Changing an antibody Fv against the Enterococcus rivorum TfoX C-terminal domain-containing protein

Target sequence: MKIEDVDGIGKVSSGKLKKVGIHTAEKLDEVGSKAAFLLVFENVDKSACLSFLYSLEAGCRRMRTVQLPLETKKDLQKFYKSLK

Starting VH and VL, each numbered sequentially: VH: EVQLQESGPSLVKPSQTLSLTCSVTGDSITRRLWSWIRKFPGNKLEYMGYIYSERSIDYHPSLKSRISITRDTSKNQYYLQLNSVTTEDTATYYCASYSLYVWGAGTTVTVSS VL: DIVLTQSPATLSVTPGDSVSLSCRASQSVSENLHWYQQKSHESPRLLIKYASQSLSGIPSRFSGSGSGTDFTLSINSVETEDFGMYFCQQSYELLSTFGGGTKLEIK

Modelled complex:
Amino acid sequence: MKIEDVDGIGKVSSGKLKKVGIHTAEKLDEVGSKAAFLLVFENVDKSACLSFLYSLEAGCRRMRTVQLPLETKKDLQKFYKSLK
Amino acid sequence: EVQLQESGPSLVKPSQTLSLTCSVTGDSITRRLWSWIRKFPGNKLEYMGYIYSERSIDYHPSLKSRISITRDTSKNQYYLQLNSVTTEDTATYYCASYSLYVWGAGTTVTVSS
Amino acid sequence: DIVLTQSPATLSVTPGDSVSLSCRASQSVSENLHWYQQKSHESPRLLIKYASQSLSGIPSRFSGSGSGTDFTLSINSVETEDFGMYFCQQSYELLSTFGGGTKLEIK
Repeated sequence: MKIEDVDGIGKVSSGKLKKVGIHTAEKLDEVGSKAAFLLVFENVDKSACLSFLYSLEAGCRRMRTVQLPLETKKDLQKFYKSLK
Repeated sequence: EVQLQESGPSLVKPSQTLSLTCSVTGDSITRRLWSWIRKFPGNKLEYMGYIYSERSIDYHPSLKSRISITRDTSKNQYYLQLNSVTTEDTATYYCASYSLYVWGAGTTVTVSS
Repeated sequence: DIVLTQSPATLSVTPGDSVSLSCRASQSVSENLHWYQQKSHESPRLLIKYASQSLSGIPSRFSGSGSGTDFTLSINSVETEDFGMYFCQQSYELLSTFGGGTKLEIK
């Protein structure tokens, strides 16, 4: 599945992922949301936000961001804050 | 300014395990993806693998059965372990940030009897 | 595996010459191609990122062009400090690969 075809990953986000070598949903699954976020943050967009991180995790799970478990969102937020 | 320094043995016997350390200063290792690259005699570069976390590691397919990349966040270091080395593993080994903007100085490892 | 083929393998020039180094990919890598210089006993130095993006601290005589499968590093008026090895690297795949290199040497 092409990365641009994943629900919740828009055109801008898919472009950033492609710039860091993530072209498919399957590759995003292998890399994981946190590592994919770091790749974009370090190499493409220093302003990458928490909502982008949520969309990556939701993409890995093939769900919408509003469907992410609360425990998952808390873990991702803790990771995001550790970068600031 | 981020700085990387490789350390480890310069000579390893065939069939033994090569172990290298990369010491990182100027940034936390949790803020980047880190990699190991090696340069063979004849100037061929090979990207060996990278680490983000203990659960997000990826390796060159030809090395997958004998390579391990690990990290210790309390020491701000990450490591290369290459098992069952042969003379074909003789190379200069570099640690680098994944983006390859920052490289260590490199350490030459010879695999010989 | 995406194979990067660099040509020529060796380029012998006189300081002041302008040169072009080629990197050809076995499949499209879009603009995800980067150029490095490595002098003897030094680590590689990034010269050009994403095919054509310049970097702070890199002399303006270095420039890059190309997209897809065919890429060029140009050095306008080679200086004596420019002799050494030049590598291309693709990051289209997360586990990237390098070209075999071009040696730039004095005639």

All structures and binding effects here are computational predictions, not measurements.

1. So here's the deal with the VH p.Arg31Lys variant: it is predicted to bind better than the starting design. In CDR-H1, arginine only grazes target Leu38, Ser82 and Leu83. Lysine keeps the positive charge and those light contacts, and also brushes target Glu42. That small difference doesn't really explain the gain. This variant becomes the template.

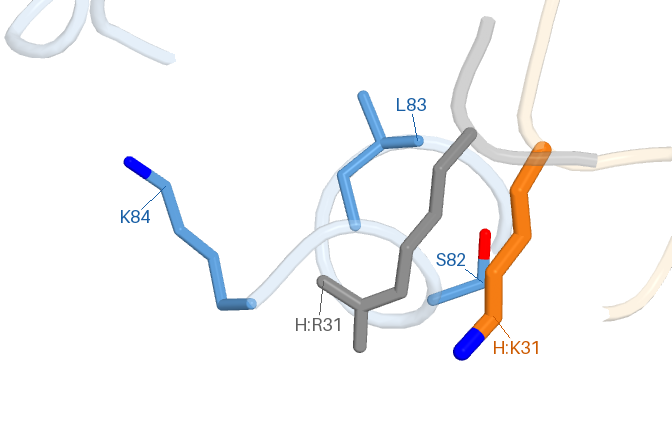
VH p.Arg31Lys beside target Ser82, Leu83 and Lys84, with the old side chain gray, the new one orange and target residues blue. In every panel, a dashed line is a polar contact in that particular model; the description keeps to bonds found in a majority of the models.

2. In the VL p.Leu94Asp variant, the binder's predicted hold on the target is far weaker. The CDR-L3 leucine rests against target Lys27, but with aspartate there is no reliable pose. An acid near a lysine sounds attractive, yet this spot probably needs leucine's nonpolar surface, and burying a charge is costly. Leucine stays.

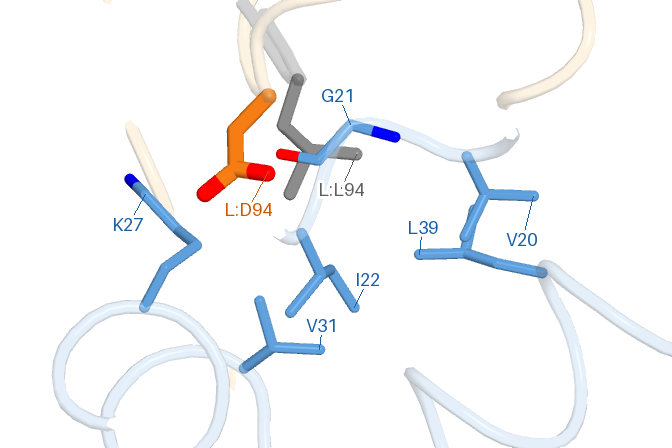
VL p.Leu94Asp laid onto the template's pose, with target Val20, Gly21, Ile22, Lys27, Val31 and Leu39.

3. After VH p.Asp58Gln, the binder likely binds about as before. The CDR-H2 aspartate forms a salt bridge with target Lys27 but also sits near the like charge of target Glu30. Neutral glutamine gives up the bridge and hydrogen-bonds to Glu30 instead, so loss and gain plausibly cancel. The template keeps aspartate.

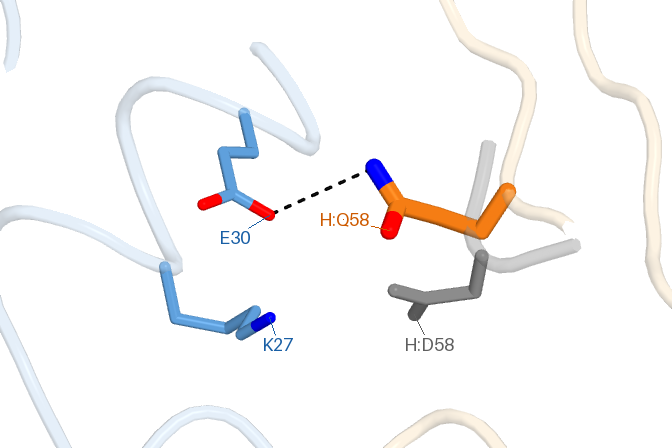
VH p.Asp58Gln with target Lys27 and Glu30.

4. Against the template, VL p.Tyr92Leu is predicted to leave a much poorer binder. This CDR-L3 tyrosine lies against target His23 and hydrogen-bonds to it through the backbone. The leucine variant has no dependable pose. Perhaps a branched aliphatic side chain is a poor substitute for a flat, polar-tipped ring beside histidine. The change is dropped.

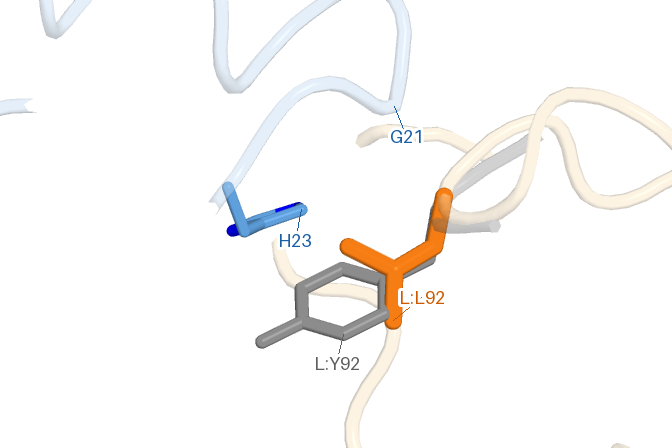
VL p.Tyr92Leu with target Gly21 and His23.

5. VL p.Asn32Trp likely makes a far poorer binder than the template. The CDR-L1 asparagine hydrogen-bonds to the backbone of target Lys19, while the tryptophan variant cannot be placed with confidence. A compact amide suits a close approach to backbone, and a bulky indole probably doesn't fit. Asparagine stays.

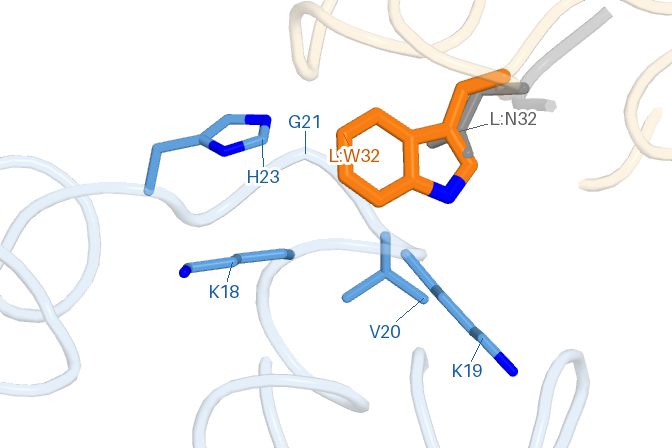
VL p.Asn32Trp with target Lys18, Lys19, Val20, Gly21 and His23.

6. For VH p.Tyr98Val, VL p.Tyr92Thr and VL p.Leu94Ile together, predicted affinity declines sharply from the template. Originally, VH Tyr98 in CDR-H3 sits against target Leu39, VL Tyr92 against target His23, and VL Leu94 against target Lys27. With three beta-branched replacements, no trustworthy pose emerges. Losing two rings may strip away too much packing surface, but no single change can be blamed. None is kept.

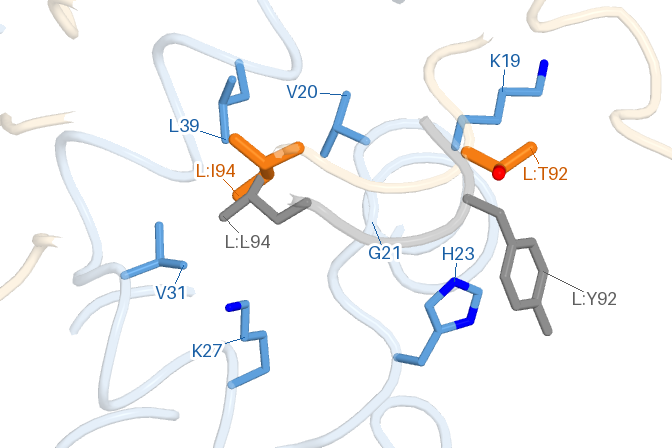
VL p.Leu94Ile and VL p.Tyr92Thr, with target residues including Gly21, His23, Lys27 and Leu39.

7. Here's the deal with VL p.Tyr92His: it is predicted to bind worse, though the drop is smaller than with leucine. Tyrosine's packing and backbone hydrogen bond with target His23 again give way to an uncertain pose. A smaller aromatic ring may replace only part of what tyrosine supplies. The template is unchanged.

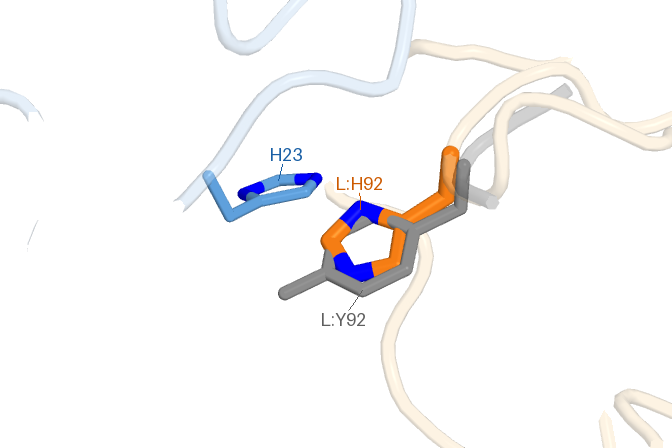
VL p.Tyr92His with target His23.

8. In the VH p.Lys31Gly variant, the modelled hold on the target is much weaker. Lysine only skims target Leu38, Glu42, Ser82 and Leu83, yet glycine leaves no convincing pose. Such light contacts hardly account for so large a loss. The long, positive side chain may matter more than it appears to, or glycine may loosen CDR-H1. Lysine stays.

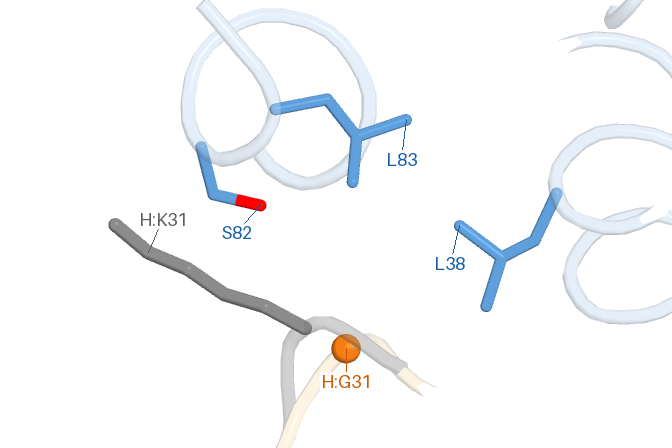
VH p.Lys31Gly with target Leu38, Ser82 and Leu83.

9. After VL p.Ser91Asn, the binder likely binds much as it did. Both small polar side chains make only glancing contact from CDR-L3 with target Lys19, Val20 and Gly21. Elsewhere, VH Ser99 gains a hydrogen bond to target Glu42, while VH Asp58 loses its salt bridge with target Lys27, which looks like an even trade. Serine is retained.

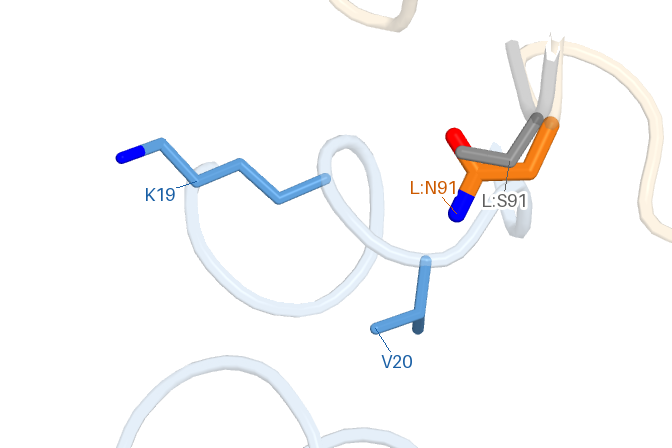
VL p.Ser91Asn with target Lys19 and Val20.

10. Against the template, VL p.Ser30Asp is predicted to give a much better binder. Neither serine nor aspartate at this CDR-L1 position touches the target consistently, so contacts don't explain it. One guess is longer-range attraction, since the same loop faces target Lys18 and Lys19. This variant is the new template.

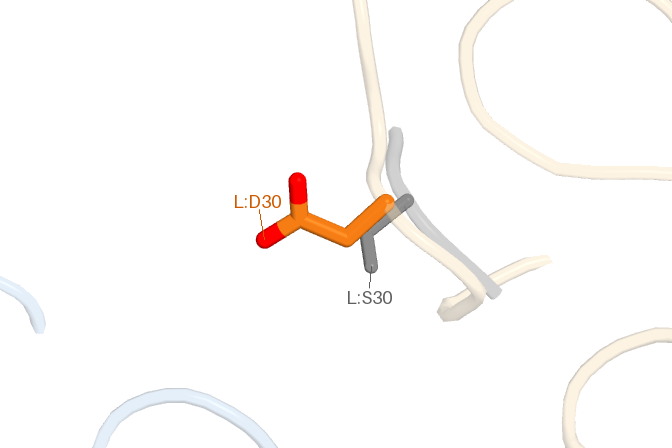
VL p.Ser30Asp, with no target residue close enough to be drawn.

11. With VH p.Ser99Asn, the binder is likely on par with the template. The CDR-H3 serine hydrogen-bonds to target Glu42, whereas asparagine bonds to and nestles against target Asn43. Meanwhile, VL Leu94 picks up packing on target Ile22, and VL Asn32 loses a hydrogen bond to the target's Lys18 backbone. One polar partner seems as good as the other, and serine stays.

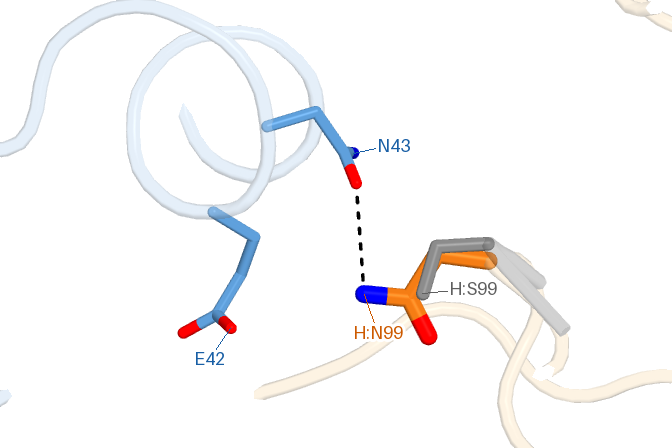
VH p.Ser99Asn with target Glu42 and Asn43.

12. For VH p.Tyr50Val, VH p.Tyr52Arg and VL p.Tyr92Gln combined, predicted affinity falls far below the template's. In CDR-H2, Tyr50 just reaches target Val31, and Tyr52 lies across target Lys34, Ala35 and Leu38. VL Tyr92 supplies the contact with target His23. Without the three rings, the pose is unresolved. Arginine could be unwelcome on a largely nonpolar patch beside a lysine, but the effects can't be separated. All three are discarded.

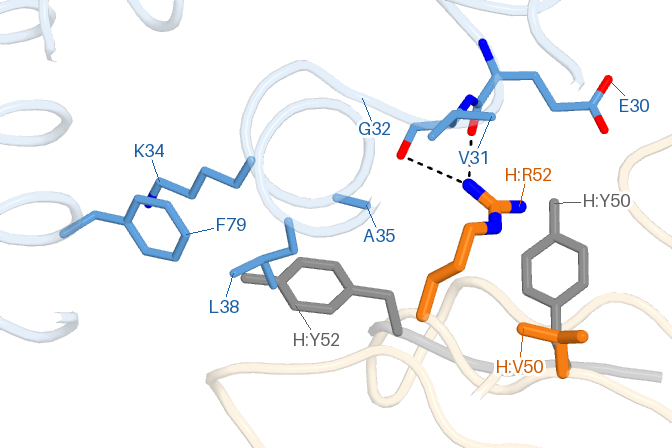
VH p.Tyr52Arg and VH p.Tyr50Val, with target residues including Val31, Lys34, Ala35, Leu38 and Phe79.

13. So here's the deal with VH p.Ser56Thr, VH p.Tyr101Ser and VL p.Gln53Glu: together they are predicted to bind better. In CDR-H2, threonine keeps serine's hydrogen bond to the target's Val31 backbone and adds packing on that residue, presumably through its extra methyl group. In CDR-H3, Ser101 brushes target Glu42, where tyrosine had no lasting contact. In CDR-L2, Glu53 turns glutamine's faint contact with target Lys19 into a salt bridge. VL Leu94 does lose its packing on target Gly21. The new packing and charge pair are plausible contributors, but neither is tested alone. All three changes enter the template.

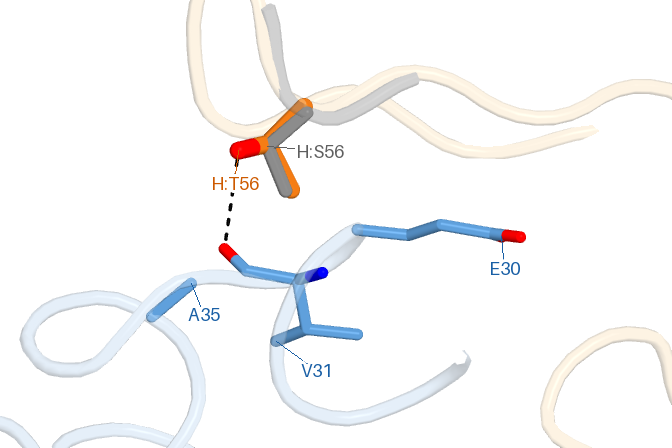
VH p.Ser56Thr with target Glu30, Val31 and Ala35.

14. In the variant with VH p.Tyr52Trp, VL p.Asn32Gln and VL p.Tyr92Asn, the predicted hold is weaker. VH Trp52 covers target Lys34, Ala35 and Leu38 as tyrosine does, and extends to target Phe79. VL Gln32 preserves asparagine's hydrogen bond to the target's Lys18 backbone and its packing on Lys19. VL Asn92 keeps the backbone bond to target His23 and swaps ring packing for another hydrogen bond, so a pose is possible without that ring. Elsewhere, VL Glu53 loses its salt bridge with target Lys19. The lost packing and bridge may outweigh the additions, though the cause isn't isolated. The template stands.

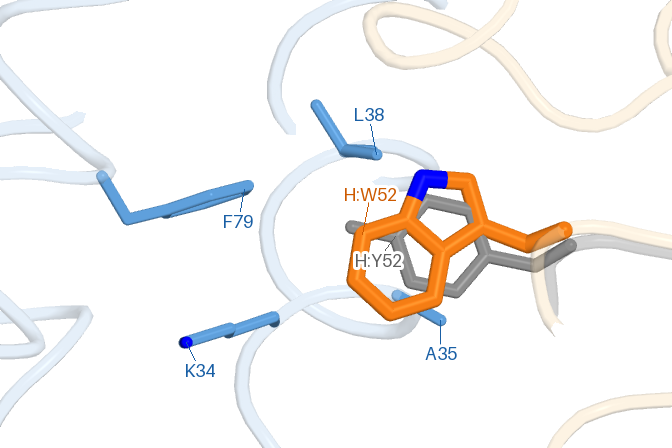
VH p.Tyr52Trp with target Lys34, Ala35, Leu38 and Phe79.

15. After VH p.Leu33Ala, the binder likely binds far more loosely. The CDR-H1 leucine fits against target Ala35, Leu38 and Leu39, while alanine only just reaches the two leucines. VH Thr56 also loses its packing on target Val31, and a new hydrogen bond from VH Ser99 to target Asn43 doesn't make up the difference. Shortening the side chain probably leaves a gap over this hydrophobic helix face. Leucine stays.

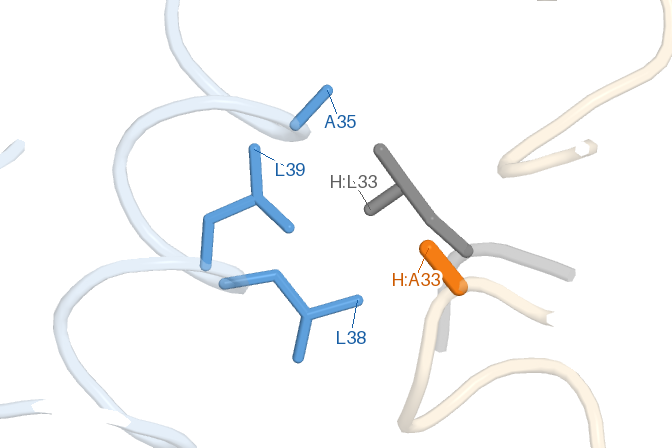
VH p.Leu33Ala with target Ala35, Leu38 and Leu39.

The best design overall is variant 13, with a confidently modelled interface and much better predicted binding than the start. It carries VH p.Arg31Lys, p.Ser56Thr and p.Tyr101Ser, plus VL p.Ser30Asp and p.Gln53Glu.

Final sequences: VH: EVQLQESGPSLVKPSQTLSLTCSVTGDSITKRLWSWIRKFPGNKLEYMGYIYSERTIDYHPSLKSRISITRDTSKNQYYLQLNSVTTEDTATYYCASYSLSVWGAGTTVTVSS VL: DIVLTQSPATLSVTPGDSVSLSCRASQSVDENLHWYQQKSHESPRLLIKYASESLSGIPSRFSGSGSGTDFTLSINSVETEDFGMYFCQQSYELLSTFGGGTKLEIK

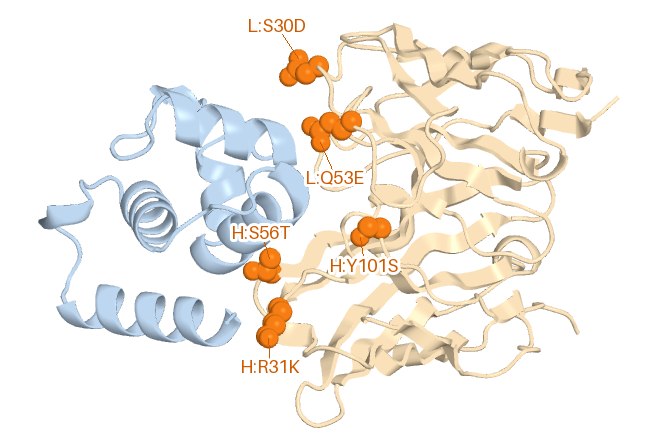
The whole final complex, with the target pale blue, the binder pale orange and side chains that differ from the start as orange spheres.

So what does this target want? The predictions favor substantial nonpolar cover over its Ala35, Leu38 and Leu39, supplied by VH Leu33, Tyr52 and Tyr98, with the clearest evidence for Leu33. They also favor tyrosine at VL 92 against target His23, leucine at VL 94 against target Lys27, and lysine at VH 31, which ends up resting on target Leu83.

Around that packing, the favored design uses well-matched polar groups. VL Asn32 and Tyr50 bond to the target's backbone at Lys18 and Lys19, and VH Thr56 does so at Val31. VL Glu53 pairs with target Lys19, and VH Arg32 with target Glu42. Aspartate is strongly favored at VL 30 despite making no steady contact. VH 58, VH 99 and VL 91 each tolerate the polar alternative tried.

The predictions argue against shrinking VH Leu33, putting glycine at VH 31, an acid at VL 94 or a bulky ring at VL 32, and replacing VL Tyr92, since every variant lacking it fares worse.